# Mutations in a minibinder against a glyoxalase-like protein

The target is a glyoxalase-like domain-containing protein from Actinomycetota.

Target sequence: MPHHSRIDKIVIDVPEADHDKEVGFWQAATGQEMTPFAHYPAYHGALLPGQEIGLLTQRLGEGESRVHLDIHTDDLEAEVARLEELGARRVRQANGWWVMRDPAGLLFCVIPDTSGALNETNAQRWG

Starting binder: NDDDDEEGRKVIRYEVPLTPAEVKFARLIQDMYFKDLLKEGYKVLEKSVTIYPNPDPKKDRRVIFTFLVKR

Folding the sequences together gives this model.
């Protein structure tokens, strides 16, 4: 069965102590106001111009600063299998999605979205 | 929550006030609720957002995020 995927968000993960500076830096660097999410206070975010890709900052409870990509797909098992054939590895399942590493060891998330939101206009078809 | 259908489907709604700035990025906020539903073991079959107007453009909007889900 064919399926779709897209990079949906770029997520900048930083310790609490660094978060305000990081928000200010990326707001200035991108020219996009990084809006705090009142109901999800670990996050600030904006939609990047020309694309519907989100740029988020996330307060980390632990660990070091990193960036991860969120991939959305309408078929989680097919997309994870495809990415494994390309050299990615599963790290852990996060209650409904996968955390993976790419061949260089960078973390990313693969998140299932079977709501019909993904189509050939806004995502890449595979198979 | 309304009645489930025969396949265990149900509708979950979140009614939240969003600032005028947050409304511009409502999809990103919807995504947070969407991921919470995934964490609870739901499969999301449909999702939508309804934004109610406010005569004062500086005031928060009443927003409803609606999800058709099943387990």
């Amino acid at each position: 069965m064919p399926h779709h995927s897209r990079i949906d968000k770029i997520v900048i993960d930083v310790p609490e102590a660094d978060h305000d500076k990081e928000v200010g830096f990326w707001q200035a660097a991108t020219g996009q106001e990084m809006t705090p999410f009142a109901h999800y206070p670990a996050y600030h975010g904006a939609l990047l111009p020309g694309q519907e890709i989100g740029l988020l900052t996330q307060r980390l409870g632990e660990g070091e600063s990193r960036v991860h990509l969120d991939i959305h797909t309408d078929d989680l098992e097919a997309e994870v299998a495809r990415l494994e054939e390309l050299g990615a590895r599963r790290v852990r399942q996060a209650n409904g999605w996968w955390v993976m590493r790419d061949p260089a060891g960078l973390l990313f998330c693969v998140i299932p979205d079977t709501s019909g939101a993904l189509n050939e206009t806004n995502a890449q078809r595979w198979g | 929550n309304d009645d489930d259908d025969e396949e265990g489907r149900k509708v979950i709604r979140y009614e939240v006030p969003l600032t005028p700035a947050e409304v511009k990025f409502a999809r990103l906020i919807q995504d947070m609720y969407f991921k919470d539903l995934l964490k609870e073991g739901y499969k999301v079959l449909e999702k939508s957002v309804t934004i109610y107007p406010n005569p004062d453009p500086k005031k928060d909007r009443r927003v409803i995020f609606t999800f058709l889900v099943k387990r």

Nothing here is measured; all structures and effects on binding are computed predictions.

## E22N and L38I

Under E22N and L38I, the interface is predicted to become far weaker than in the starting design. On the binder's first helix, E22 originally hydrogen bonds to the backbone of target A38, while L38 rests against target W97 and P112. The variant cannot be placed reliably, so its contacts offer no explanation. The starting design remains the running best.

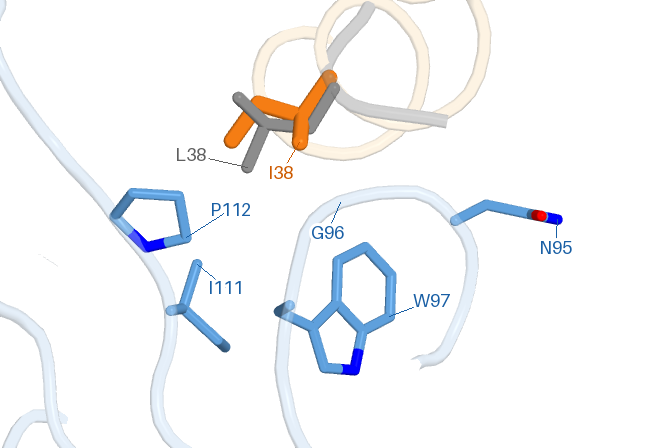
L38I near target W97, I111 and P112, with the old side chain gray, the new one orange and target residues blue. Each close-up shows one of several predicted models, with close polar atoms joined by dashes; a bond that most other predictions lack is treated as absent in the text.

## K35Y and K43Q

K35Y with K43Q is predicted to be favorable for binding, and both mutations carry forward. On the helix, binder K35 forms a salt bridge with target D70 and touches W97, but lies near the target's positive K9. Tyrosine gives up that bridge, hydrogen bonds to target K9 and H72, and packs against both as well as W97 and I111. On the binder's second strand, Q43 turns a packing contact with target T114 into a hydrogen bond. Less repulsion and fuller packing plausibly help, though this design cannot divide the credit.

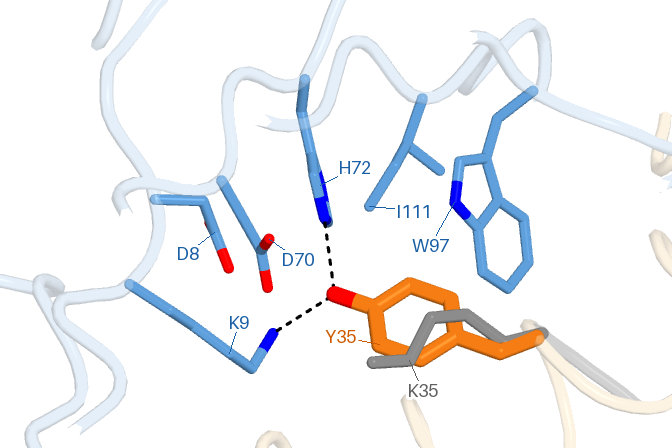
K35Y among target K9, D70, H72, W97 and I111.

## F34Y and Q43M

With F34Y and Q43M, predicted affinity falls below the running best. Helix residue 34 trades packing against target D113 for hydrogen bonds to the backbone of P112 and D113. Methionine cannot keep glutamine's bond to target T114, and binder V44 loses its backbone bond to target S115. A looser strand may outweigh the new bonds, and the pair is dropped.

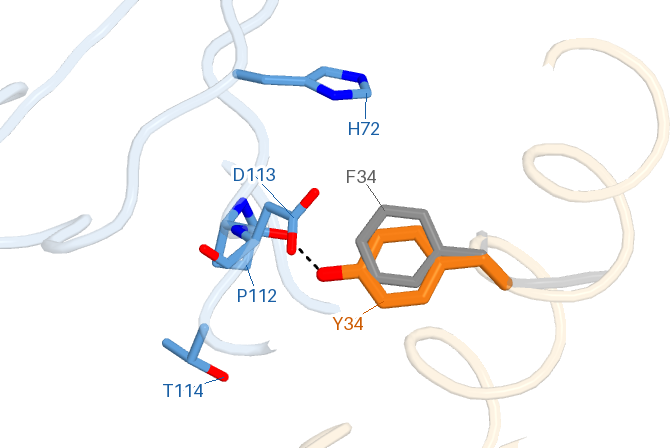
F34Y beside target P112, D113 and T114.

## D31T and E46R

Against the running best, D31T with E46R is modelled as weaker. Binder D31, on the helix, forms a salt bridge with target K9, whereas neutral threonine only grazes K9 and H72. Strand position 46 hardly reaches target S115 with either side chain, which makes the lost charge pair the likelier cause.

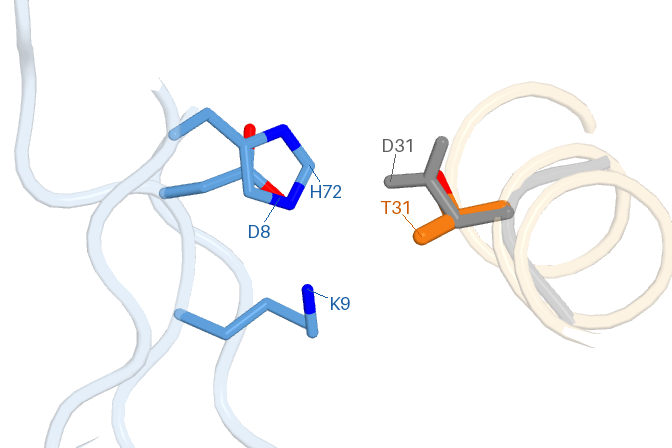
D31T near target D8, K9 and H72.

## F25I and Y35R

Under F25I and Y35R, the interface is expected to become neither stronger nor weaker. At helix position 25, isoleucine keeps contact with target T35 and F37 and exchanges L47 for A46. Binder R35 loses tyrosine's hydrogen bonds and sits near target K9, but recovers the salt bridge with D70. Binder L28 also gains packing against target K9 and L56. Gains and losses may cancel, and neither mutation is kept.

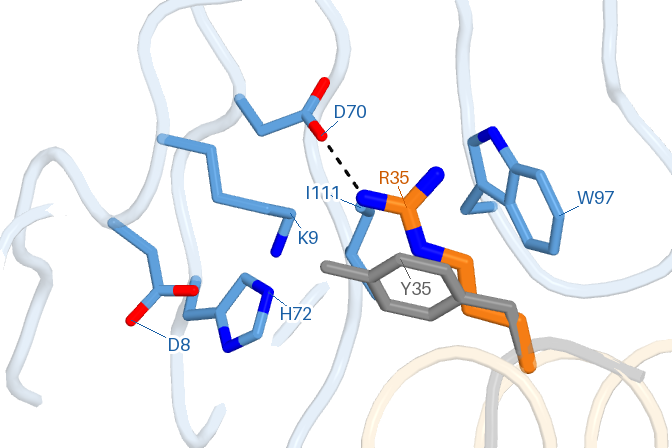
Y35R among target K9, D70, H72 and W97.

## A21S

A21S is predicted to be neutral for binding and is not retained. Binder A21 only brushes target E33 and T35, and serine adds a hydrogen bond to E33. At the edge of an interface, such a bond may do little more than replace one to water.

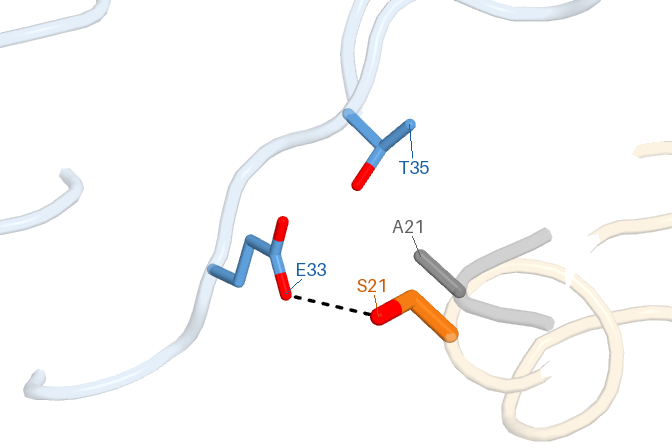
A21S beside target E33 and T35.

## M32Y

With M32Y on the binder, predicted affinity matches the running best. The helix's methionine lies against an aromatic cluster, target F37, Y40 and Y43. Tyrosine keeps these contacts, reaches target K9 and L56, and bonds through its backbone to Y40, while binder F25 loses contact with target F37. The larger residue seems to fit without net benefit, so methionine stays.

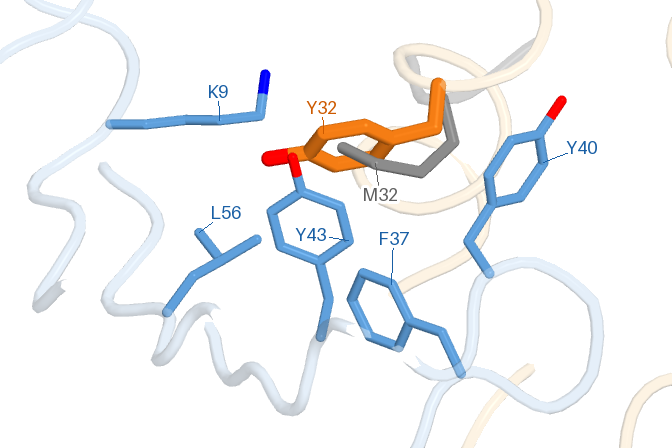
M32Y among target K9, F37, Y40, Y43 and L56.

## A21L and L38E

Compared with the running best, A21L with L38E is predicted to bind far more weakly. No dependable pose emerges. Putting a charge where binder L38 meets target W97 and P112 is plausibly costly, although added bulk at binder position 21 could also contribute.

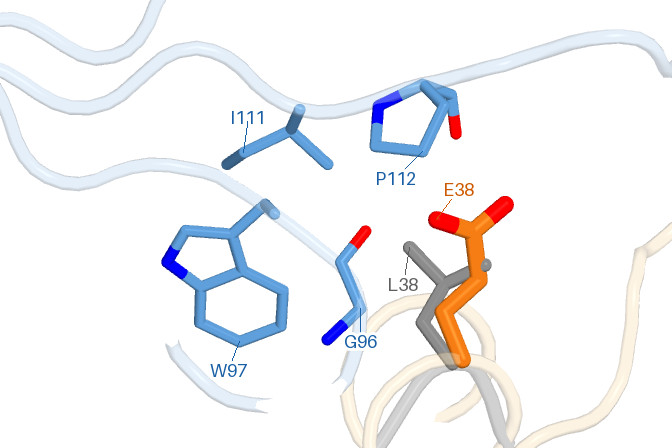
L38E laid onto the earlier design's pose, near target W97, I111 and P112.

## L45F

Under L45F, the modelled interface is about as strong as before, and leucine stays. This strand position skims target T114 and S115, and the ring adds only a glancing contact with G116. Binder Q43 loses its hydrogen bond to target T114 without evident cost, suggesting that this bond is dispensable.

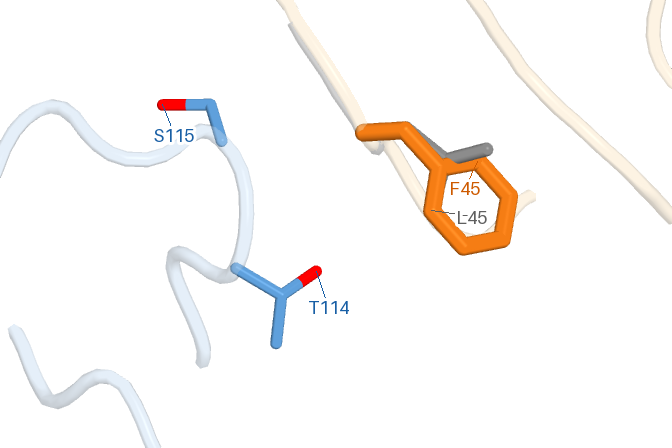
L45F beside target T114 and S115.

## R27M and L38F

R27M with L38F is predicted to be strongly unfavorable for binding. Binder R27, on the helix, forms a salt bridge with target D8 and a hydrogen bond to the backbone of E52; methionine finds no lasting partner. Binder F38 still meets target W97 and P112, but binder V44 loses its backbone bond to target S115. Both the missing arginine and a strand disturbed by the larger ring could matter.

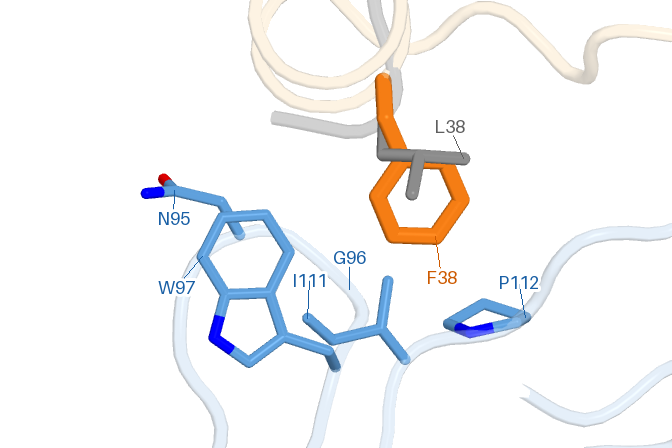
L38F near target W97, I111 and P112.

## D31Y and Y35Q

With D31Y and Y35Q, computed affinity drops far below the running best. The pair replaces both binder side chains that make polar bonds with target K9. That may explain the loss, but the variant's placement is too uncertain to interpret.

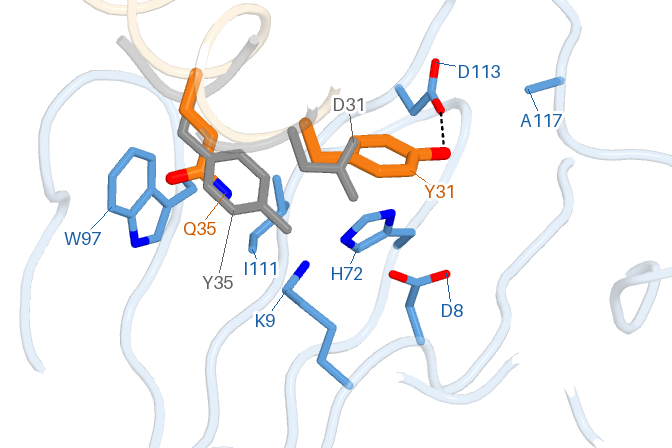
D31Y and Y35Q with target D8, K9, H72 and W97.

## K39M

K39M and the running best are predicted to bind equivalently. At this helix position, methionine lies against target W97 as lysine does, and its backbone gains a hydrogen bond to target N95. The charge appears unimportant, and the mutation is not carried forward.

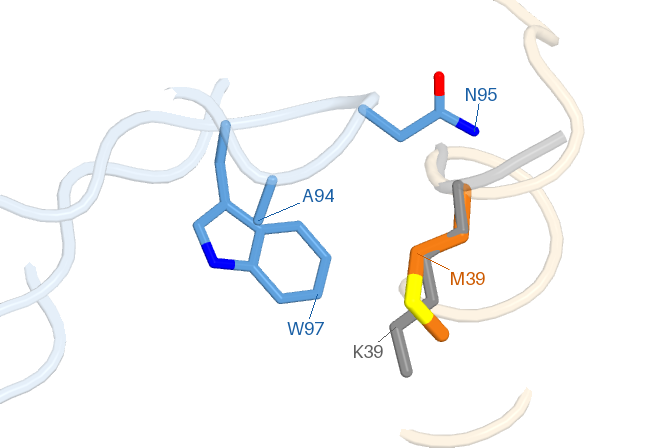
K39M beside target A94, N95 and W97.

## Y33P and Y35Q

Under Y33P and Y35Q, the interface is predicted to weaken. Proline preserves the contact with target Y40, though it generally strains a helix. Glutamine keeps target W97 but loses tyrosine's contacts with K9, H72 and I111. Contacts shift elsewhere too, including a new bond from the backbone of binder P17 to target H39, apparently without making up the difference.

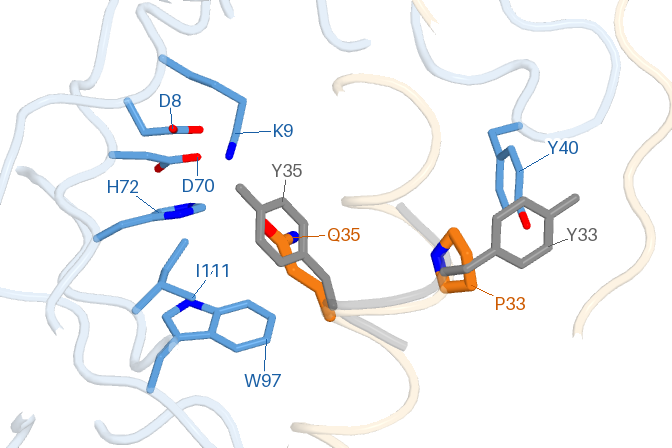
Y33P and Y35Q with target K9, Y40, H72 and W97.

## Y35I

Y35I is predicted to be highly unfavorable for binding. Isoleucine still packs against target W97 and I111, but all of this position's contacts with K9 and H72 disappear, and binder D31 stops packing against target K9. This single mutation isolates position 35 and suggests that hydrophobic contact alone is insufficient there. Unlike arginine or lysine, isoleucine also cannot compensate by pairing with target D70.

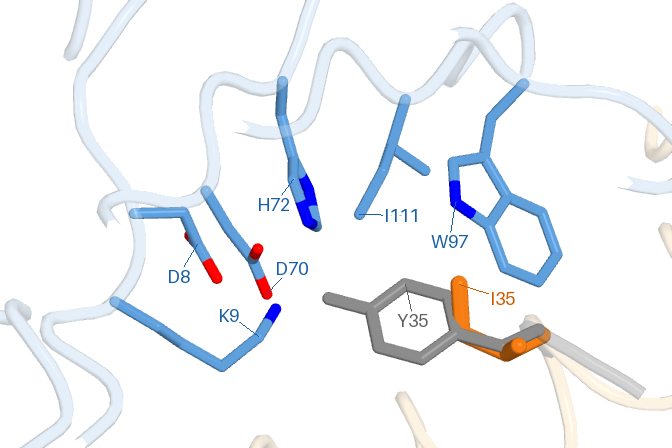
Y35I among target K9, H72, W97 and I111.

## R27V and L28D

With R27V and L28D, predicted affinity is far lower than for the running best, and no reliable pose is found. Valine cannot supply arginine's salt bridge to target D8. Aspartate puts a charge where binder L28 nestles among target F37, A46, L47 and G54, a nonpolar patch unlikely to welcome it. Either mutation could be responsible.

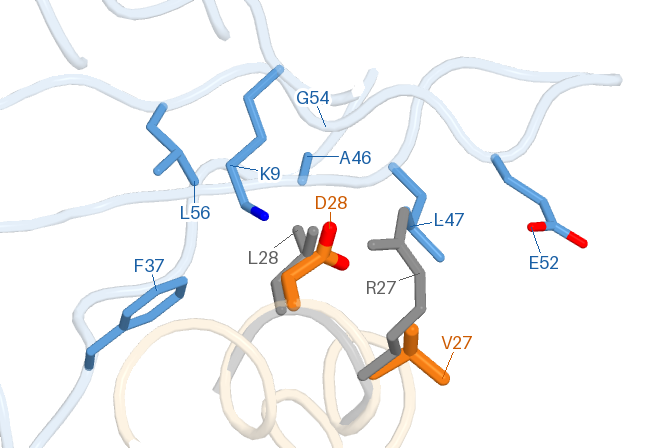
R27V and L28D laid onto the earlier design's pose, near target F37, A46, L47, E52 and G54.

## K39V

Set against the running best, K39V is equivalent in predicted binding, and lysine stays. Valine maintains the contact with target W97. As with methionine, a modest hydrocarbon surface seems to be enough here.

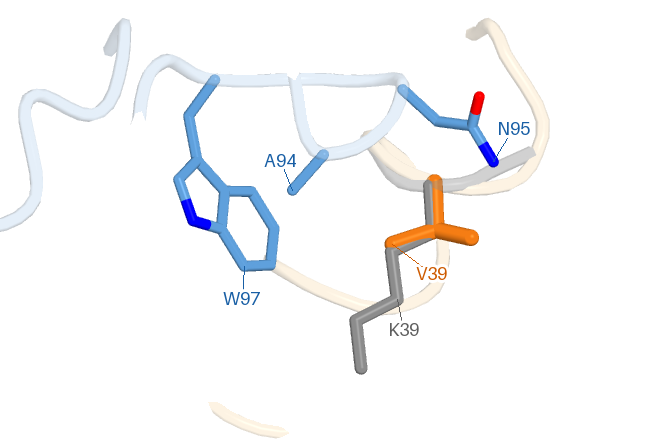
K39V beside target A94, N95 and W97.

## D31E

Under D31E, the interface is expected to become weaker. Glutamate keeps the salt bridge and packing with target K9 and remains near the negative D8, while binder F25 loses contact with target F37. The local contacts do not explain the decline; the longer side chain may simply fit less comfortably.

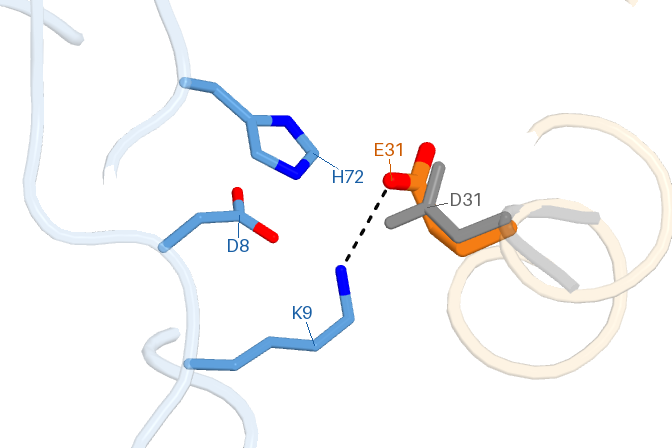
D31E near target D8, K9 and H72.

## R27A and Y35K

R27A with Y35K is computed to be unfavorable for binding. Alanine gives up the links to target D8 and E52. Lysine regains the bridge to target D70, but loses tyrosine's hydrogen bonds and again brings positive charge near target K9. Both mutations may contribute.

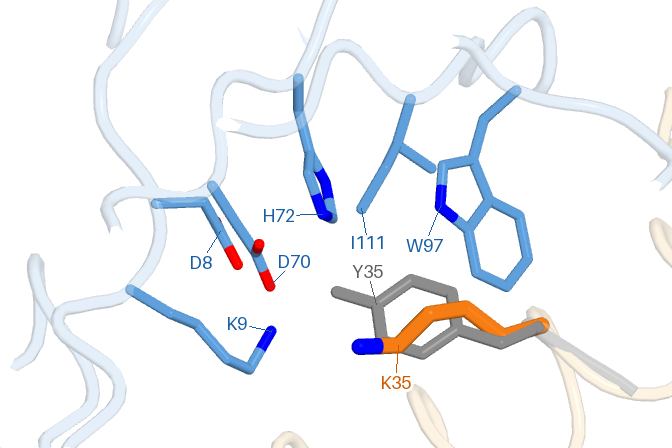
Y35K among target K9, D70, H72 and W97.

## F25Q

With F25Q on the binder, predicted affinity rises above the running best, and the mutation is kept. Phenylalanine lies against target T35, F37 and L47. Glutamine packs against target T35 and A46 and hydrogen bonds to the backbone of L47, while binder L28 gains contact with target G45. An amide that can pair with the target strand's backbone seems to suit this site better than a nonpolar side chain.

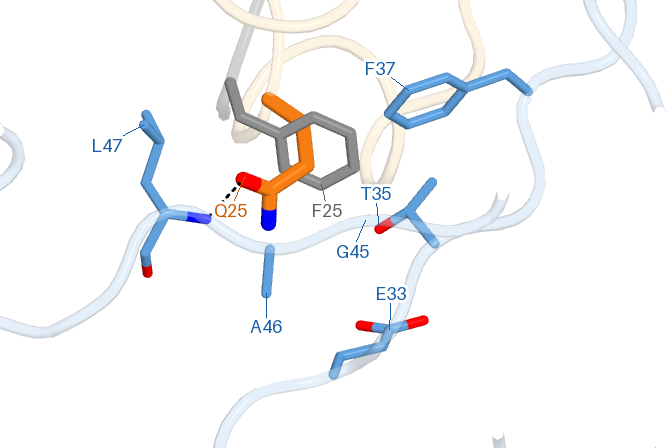
F25Q among target T35, F37, G45, A46 and L47.

## F25Q, K35Y and K43Q together

The best design overall carries these three mutations. It is predicted to bind far better than the starting design, with a confidently modelled interface.

Final binder: NDDDDEEGRKVIRYEVPLTPAEVKQARLIQDMYFYDLLKEGYQVLEKSVTIYPNPDPKKDRRVIFTFLVKR

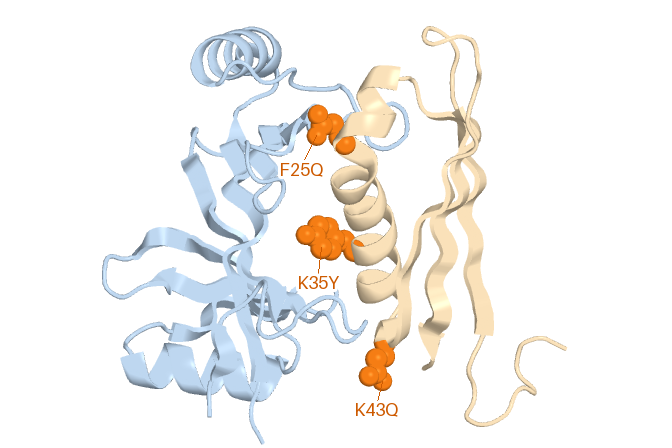
The final complex, with the target pale blue, the binder pale orange and the side chains changed by F25Q, K35Y and K43Q as orange spheres.

## What the predictions favor

The predictions favor a helix with a nonpolar center and well-placed polar side chains around it. Binder L28, I29 and M32 cover the patch around target F37, and binder L38 meets target W97 and P112. Single mutations give the clearest support to three binder residues: Q25 for the backbone of target L47, the short acid D31 for target K9, and Y35, which both packs against target W97 and I111 and bonds to K9 and H72. Arginine at 35 is tolerated, at least alongside F25I.

Binder R27, paired with target D8, also looks worth preserving, as do L28 and L38, although each is only ever changed alongside another mutation. Indirect evidence likewise favors keeping the backbone bond between binder V44 and target S115. Binder positions 21, 32, 39 and 45 accept the substitutions tried without predicted gain. The predictions argue against isoleucine at binder position 35 and glutamate at 31, and, less certainly, against glutamine at 35, removing the charge at 27 or 31, or placing acids at 28 or 38.